The target was a DUF4783 domain-containing protein from Bacteroidales.

Target sequence: MNRLVLIFGLLSLFPLPGVSQNLTDMTSDSAGESSVFVPIAKYLQRGDAECLAAWFADNLQVNVMGTISNCSRSQARQIIRNFFTNYTPRNFEIVYKSGTYPMEYAVGNLDSGGNIFTVTILVKTNDSGNYIEQLKIEKQ

Starting minibinder sequence: SWLEEAGAGLSKNQKEYVRRLAEDVEGQKDPLVKKVKSEQYDVFKAAIIAGDLDVAKVRKKLAAILKAYESDMSPSQMFDAVEYMASIFYLASQ

Predicted complex (target, then binder):
């Protein structure tokens, strides 16, 4: 195996905060009540469209495998429920976080039993709470 | 052609993913997002060509690009740029 490719393709052998590290390596303990992505990641991992949708803004953009919808919370819930029905999650882990209050971004890997998806999430925080304003799911 | 020469150690699947990253830039219709993605792609390409890939150094450079453009980008533009950076590192984790 070429050393460049092996090192590059096996970044899990090099602890790297950011892309190749999961949420546990990012010390999720410090992300207790202040981490908006802890409960969101839990609901993604469980395929719980109802609980996940409680985090949706009144209107948000959802992009599922290239189909972009600017829709209401209830429409987005239906889109995500249908996605989870077709691709039942088995695991989800955050691999990157960026941004600061009031705009936070996360990327994670959703494992749905033979299909792996990249999930990108934008959370906006205001006086009334934390809301997902943009969600993208793309097959890897 | 650079990928076939400098990327000789990459598997067929890894090379295909690198091509998809290039196609993502070429297909980007937002000029600012395209510029940011292109800079991220070029940093990663240069590291591969040089054969001097230090993952921590590449990550730092990509993060610096995002920081340099953050104030010029809307949240939606930043969303796209963050996802692109994570896709670069997903390639490396497979």
């Amino acid at each position: 195996m070429n050393r460049l490719v092996l090192i590059f393709g096996l970044l899990s052998l090099f602890p790297l905060p950011g892309v190749s590290q999961n949420l546990t390596d990012m010390t999720s303990d410090s992300a207790g009540e202040s981490s908006v992505f802890v409960p969101i990641a839990k609901y993604l991992q469980r395929g719980d469209a109802e609980c996940l949708a409680a985090w949706f803004a009144d209107n948000l953009q959802v992009n599922v495998m290239g189909t972009i919808s600017n829709c209401s919370r209830s429409q987005a819930r239906q889109i995500i429920r249908n996605f989870f029905t077709n691709y039942t999650p088995r695991n989800f882990e955050i691999v990157y976080k960026s941004g600061t209050y009031p705009m936070e971004y996360a990327v994670g890997n959703l494992d749905s039993g033979g299909n792996i998806f990249t999930v990108t999430i934008l959370v906006k925080t205001n006086d009334s709470g934390n809301y997902i304003e943009q969600l993208k799911i793309e097959k890897q | 052609s650079w990928l076939e020469e400098a990327g000789a150690g990459l598997s067929k699947n890894q090379k295909e993913y690198v091509r998809r990253l290039a196609e993502d830039v070429e297909g980007q219709k937002d000029p600012l997002v395209k510029k940011v993605k292109s800079e991220q792609y070029d940093v990663f390409k240069a590291a591969i060509i040089a054969g001097d890939l230090d993952v921590a150094k590449v990550r730092k450079k990509l993060a610096a690009i995002l920081k340099a453009y953050e104030s010029d980008m809307s949240p939606s533009q930043m969303f796209d740029a963050v996802e692109y950076m994570a896709s670069i590192f997903y390639l490396a984790s497979q």

Every structure and binding outcome here came from prediction, not measurement.

## Design 1: p.Ala92His

The binder bearing p.Ala92His was predicted to stick to the target about as well as the starting sequence, which remained the current lead. Ala92, in binder helix 5, had no stable contact with the target. The pose shifted, but even the longer histidine only grazed target Gln140.

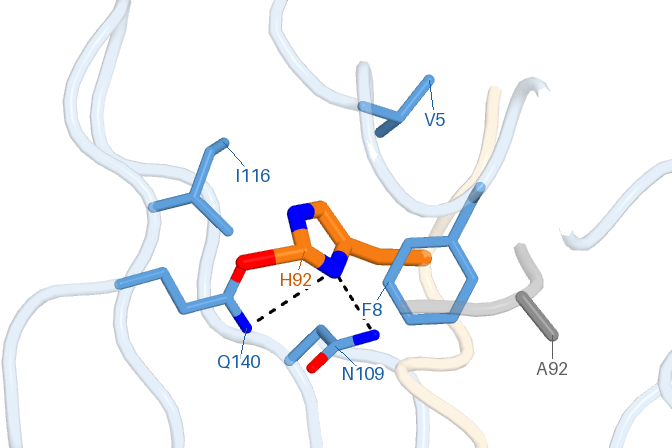
Binder mutation p.Ala92His, with the old side chain (gray) overlaid on the new (orange) and target residues, including Asn109, Ile116 and Gln140, in blue. The close-ups each come from a single predicted structure, whose polar contacts are dashed; only those that persist from model to model count as bonds in the text.

## Design 2: p.Leu10Phe and p.Phe79Leu

With p.Leu10Phe and p.Phe79Leu, the predicted interaction suffered badly, and both were dropped. Binder Leu10 lay in a loop without steady target contact, whereas Phe79 in helix 5 nestled against target Tyr105, Thr120, Ile121, Leu122, Gln134, Leu135 and Lys136. The variant could not be placed reliably. Losing the broad aromatic ring was the likelier cause, though the mutations were not separated.

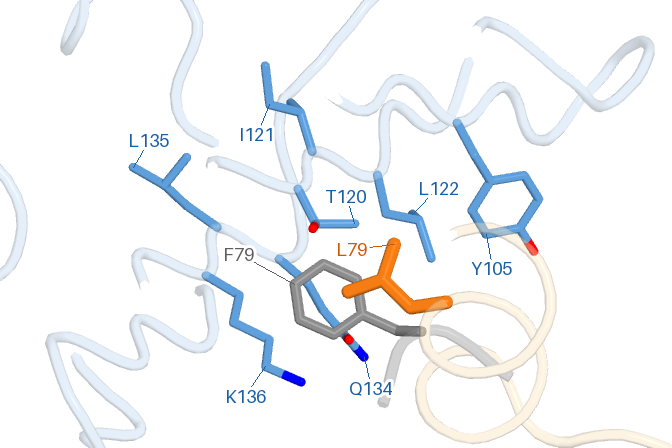
Binder p.Phe79Leu with target Tyr105, Thr120 to Leu122 and Gln134 to Lys136.

## Design 3: p.Ala56Ile and p.Ala92Thr

What p.Ala56Ile and p.Ala92Thr produced was essentially unaltered predicted binding, and neither was kept. The pose moved, but these binder positions, in helices 4 and 5, made no consistent target contact before or after.

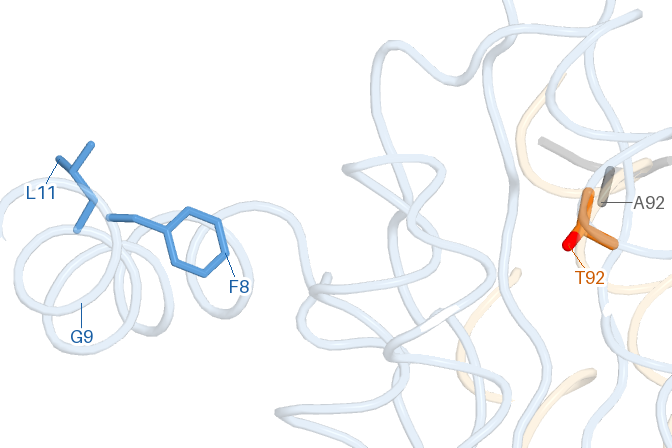
Binder p.Ala92Thr with target Phe8, Gly9 and Leu11.

## Design 4: p.Glu83Ser

When p.Glu83Ser was introduced, what we saw was much tighter predicted binding, and this became the current lead. Glu83 in binder helix 5 had rested on target Thr120. In a shifted pose, serine kept that contact and added a hydrogen bond to target Lys136. A short hydroxyl side chain probably fitted against these strands better than a long carboxylate, despite the lysine's positive charge.

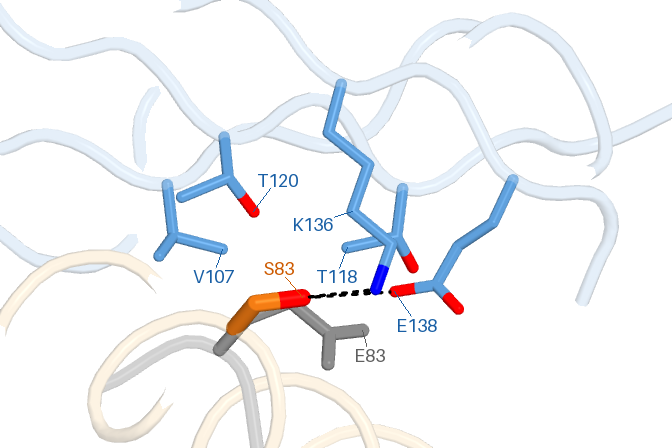
Binder p.Glu83Ser with target Thr120, Lys136 and Glu138.

## Design 5: p.Lys67Asn and p.Phe79Leu

Binding was modelled for the variant with p.Lys67Asn and p.Phe79Leu, and the result was a large loss relative to the current lead, which stayed. Lys67 in binder helix 4 had no regular target partner, while Phe79 spanned the target strands carrying Thr120 and Lys136. Once again, a binder with leucine at 79 gave no trustworthy pose.

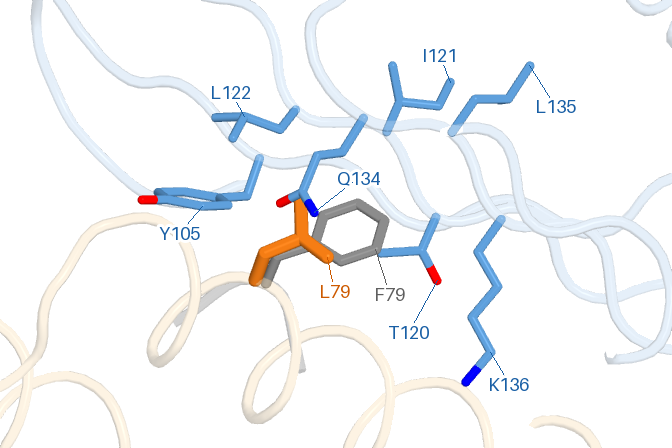
Binder p.Phe79Leu overlaid on the earlier pose, with target Thr120, Leu122, Gln134 and Lys136.

## Design 6: p.Met85Phe and p.Phe89Leu

The binder bearing p.Met85Phe and p.Phe89Leu was expected to hold the target about as well as the current lead, and was not adopted. In binder helix 5, Phe85 lay against target Tyr96 as methionine had. Leu89 gave up the old ring's contact with that tyrosine and only brushed target Val95. New packing of binder Tyr17 against target Gln140, and binder Val82 against target Val107, may have compensated.

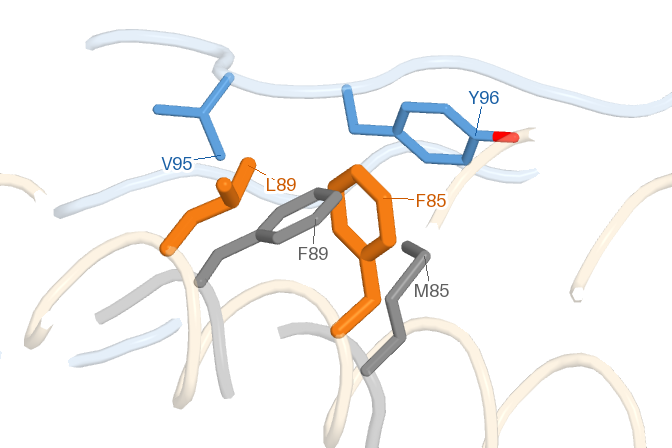
Binder p.Met85Phe and p.Phe89Leu with target Val95 and Tyr96.

## Design 7: p.Ala86Val

The computed interaction between the target and the p.Ala86Val variant suffered greatly, so alanine stayed. Ala86 in binder helix 5 sat against target Val107. Valine also reached target Tyr96, and binder Ser83 gained a hydrogen bond to target Thr120. These added contacts did not explain the loss, but the pose shifted, suggesting that the branched side chain pushed the helix out of a better fit.

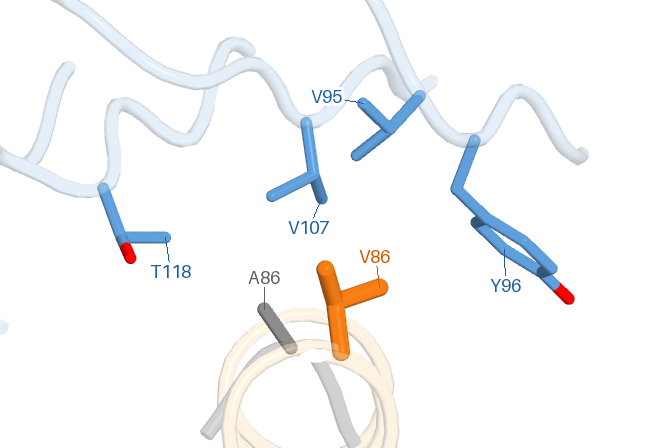
Binder p.Ala86Val with target Val95, Tyr96, Val107 and Thr118.

## Design 8: p.Phe79Thr and p.Tyr90Arg

Together, p.Phe79Thr and p.Tyr90Arg produced far weaker predicted binding and were discarded. Binder Thr79 still met target Thr120, Gln134 and Lys136, but lost Ile121, Leu122 and Leu135. Further along helix 5, Arg90 leaned on target Gln140 as tyrosine had. The lost hydrophobic packing seemed the likelier cause, and a new salt bridge from binder Asp80 to target Lys136 did not rescue the design.

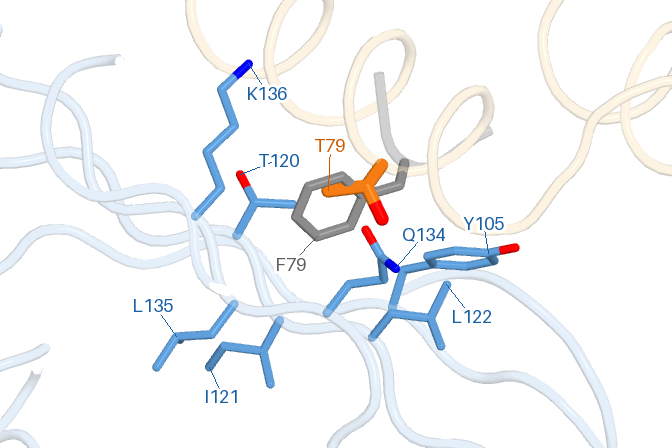
Binder p.Phe79Thr with target Thr120 to Leu122 and Gln134 to Lys136.

## Design 9: p.Lys67Asn

With p.Lys67Asn introduced alone, we saw steady predicted binding, and the current lead stood. Neither side chain at this helix 4 position engaged the target consistently. That pointed to p.Phe79Leu as the source of the loss in design 5.

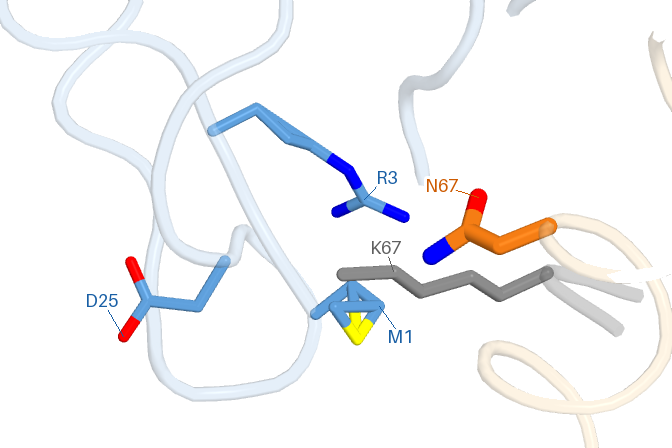
Binder p.Lys67Asn with target Met1, Arg3 and Asp25.

## Design 10: p.Lys67Leu and p.Phe79Tyr

Binding was computed for p.Lys67Leu with p.Phe79Tyr, and the result was a steep loss, so neither was retained. No dependable pose emerged. Since binder Lys67 had lacked stable target contact, suspicion fell on Tyr79. Its added hydroxyl may have found neither room nor a hydrogen-bond partner where phenylalanine had fitted, around target Ile121, Leu122 and Leu135.

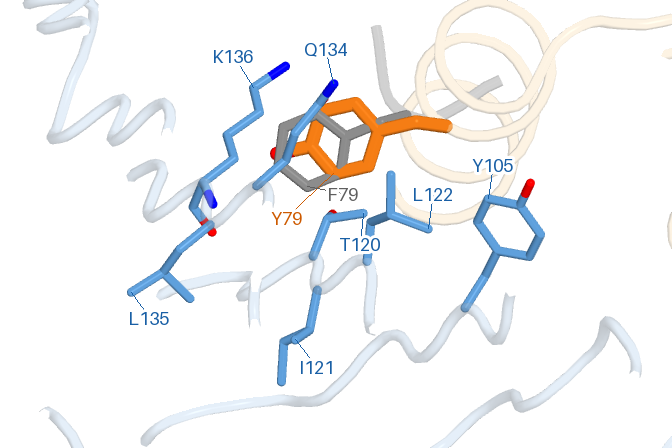
Binder p.Phe79Tyr with target Tyr105, Ile121, Leu122 and Leu135.

## Design 11: p.Pro75Trp

The binder bearing p.Pro75Trp was predicted to stick far worse than the current lead and was set aside. Pro75, early in binder helix 5, had rested against target Met103, and the variant's placement was uncertain. Tryptophan may have been too bulky there, or proline may have helped define the start of the helix.

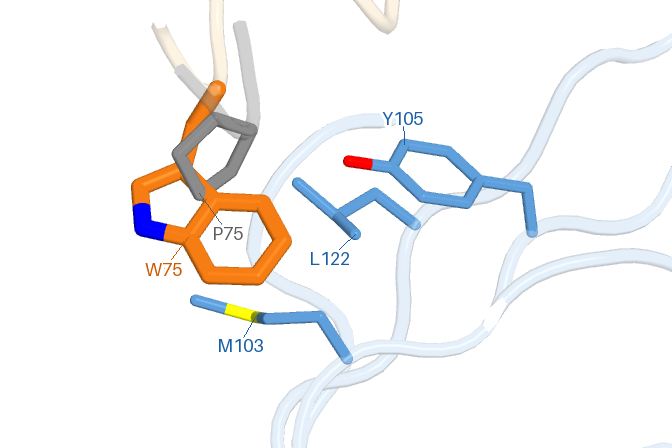
Binder p.Pro75Trp with target Met103, Tyr105 and Leu122.

## Design 12: p.Phe79Asn

The modelled interaction between the target and the p.Phe79Asn variant suffered severely, and phenylalanine stayed. The binder found no convincing position on the target. A small polar amide was presumably a poor substitute for a ring covering target Ile121, Leu122 and Leu135.

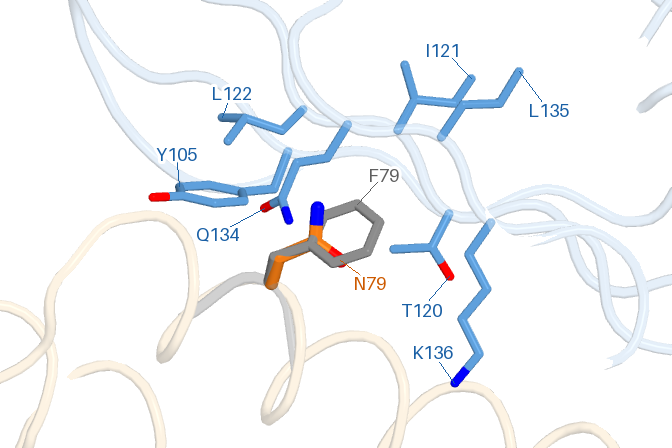
Binder p.Phe79Asn overlaid on the earlier pose, with target Tyr105, Ile121, Leu122 and Leu135.

## Design 13: p.Arg59Lys and p.Ala86Gly

What p.Arg59Lys and p.Ala86Gly produced was much tighter predicted binding, and both entered the current lead. In binder helix 4, Arg59 had skimmed target Val95 and Tyr96, while lysine skimmed only Val95. Binder Gly86 traded alanine's packing against target Val107 for light contact with Val107 and Thr118. Binder Tyr17, Val82 and Phe89 gained packing against target Gln140, Val107 and Val95, respectively.

Although glycine usually destabilizes a helix, removing the methyl group may have let this one settle closer. That reading fitted the loss with valine, but neither mutation was tested alone.

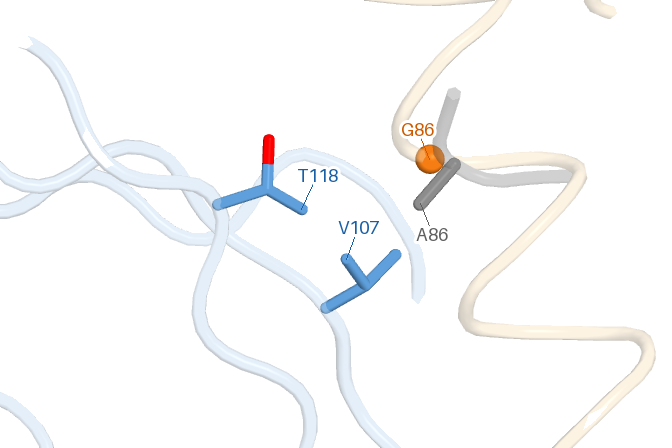
Binder p.Ala86Gly with target Val107 and Thr118.

## Design 14: p.Asn13Lys and p.Phe89Leu

When p.Asn13Lys and p.Phe89Leu were introduced, we saw tighter predicted binding, and the variant became the current lead. Position 13 in binder helix 2 had no persistent target contact with either residue. Binder Phe89 had pressed against target Val95 and Tyr96, which leucine only just reached. The contacts did not explain the gain, and p.Phe89Leu had been part of a neutral pair in design 6.

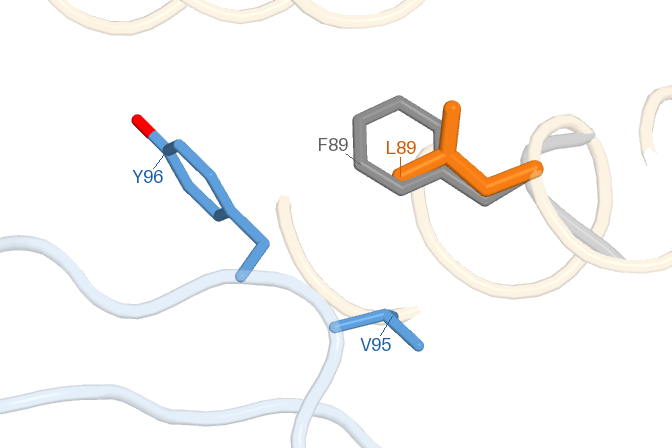
Binder p.Phe89Leu with target Val95 and Tyr96.

## Design 15: p.Glu70Ile

Binding was modelled for the p.Glu70Ile variant, and the result was near parity with the current lead, which was retained. Both side chains, in binder helix 4, made only glancing contact with target Ser98, Gly99 and Tyr105, so charge seemed to matter little there. Binder Phe79 lost its packing against target Tyr105 without evident cost.

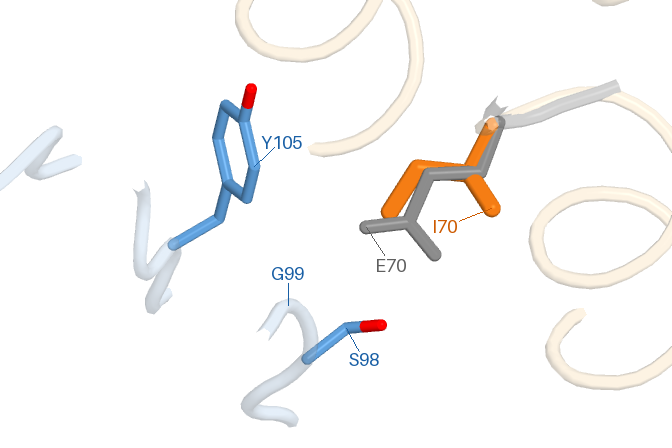
Binder p.Glu70Ile with target Ser98, Gly99 and Tyr105.

## Design 16: p.Ala63Asn and p.Leu66Val

The binder bearing p.Ala63Asn and p.Leu66Val was predicted to stick about as well as the current lead and was not taken forward. Both original helix 4 residues lay against target Tyr96. Asn63 kept that contact and added a hydrogen bond to it, while the shorter Val66 merely grazed target Tyr96 and Ser98. Binder Lys59 gained packing against target Tyr96, and binder Val82 lost it against target Thr120. Gains and losses may have cancelled.

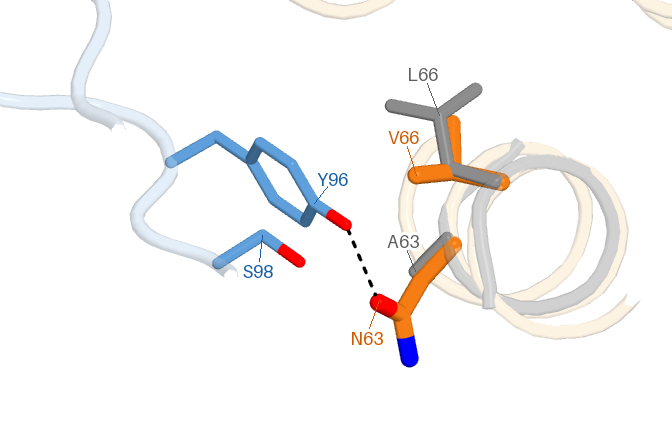
Binder p.Ala63Asn and p.Leu66Val with target Tyr96 and Ser98.

## Design 17: p.Ser76Ala

The predicted interaction between the target and the p.Ser76Ala variant was essentially unaffected, and serine stayed. Either residue in binder helix 5 only brushed target Gln134, suggesting that the hydroxyl contributed little.

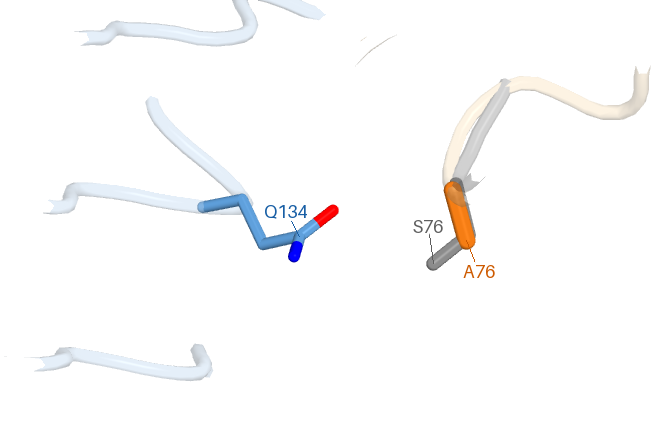
Binder p.Ser76Ala with target Gln134, the old binder overlaid on the new pose.

## Design 18: p.Arg20Ile and p.Ala63Ser

What p.Arg20Ile and p.Ala63Ser produced was much the same computed binding, and neither was kept. In binder helix 2, Ile20 lost arginine's faint contact with target Lys139 and Gln140. Binder Ser63 preserved the packing against target Tyr96 and hydrogen-bonded to it. As in design 16, that extra bond came with no net gain, perhaps because it merely replaced bonds to water.

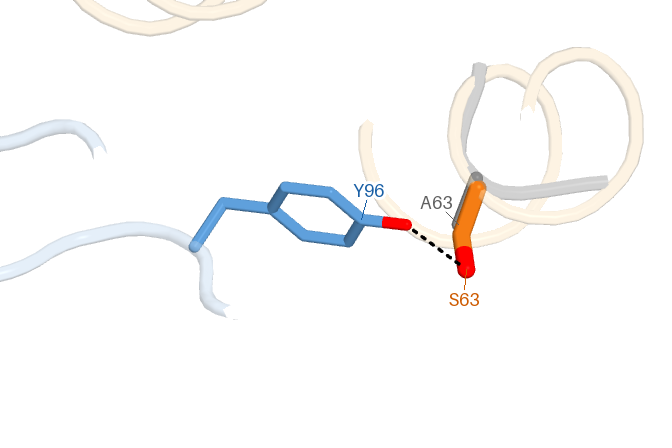
Binder p.Ala63Ser with target Tyr96.

## What the predictions favored

The best overall was design 14, carrying p.Asn13Lys, p.Arg59Lys, p.Glu83Ser, p.Ala86Gly and p.Phe89Leu. Its interface was modelled with confidence, and its predicted binding was far better than that of the start.

Final sequence: SWLEEAGAGLSKKQKEYVRRLAEDVEGQKDPLVKKVKSEQYDVFKAAIIAGDLDVAKVKKKLAAILKAYESDMSPSQMFDAVSYMGSILYLASQ

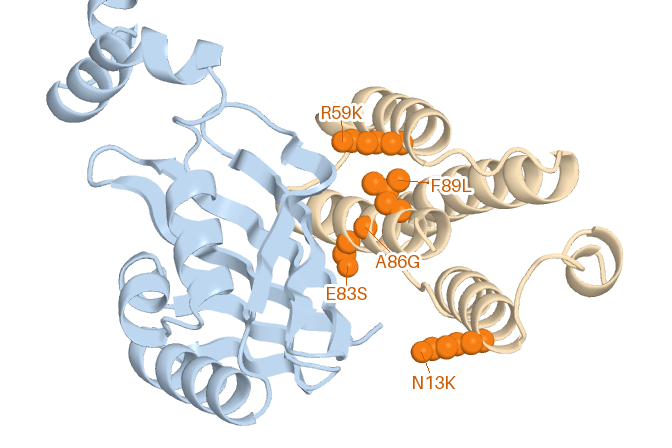
The final complex, with the target pale blue, the binder pale orange and side chains that differ from the start as orange spheres.

The predictions favored a largely hydrophobic face of binder helix 5 laid against the target's strands. Binder Pro75 met target Met103, Met78 met target Tyr105, and Val82 covered target Tyr96, Tyr105, Val107 and Thr120. Binder Ala63, Leu66 and Met85 gathered around target Tyr96, where moderate substitutions were tolerated. Binder Tyr17 and Tyr90 lay against target Gln140, with Tyr90 also reaching target Ile116, and binder Lys59 hydrogen-bonded to the backbone of target Val95.

The clearest preferences in the binder were phenylalanine at 79 to span the patch around target Leu122 and Leu135, serine at 83 within reach of target Lys136, and probably as little side chain as possible at 86, opposite target Val107. The predictions argued against smaller or more polar residues at 79, tryptophan at 75, glutamate at 83 and valine at 86.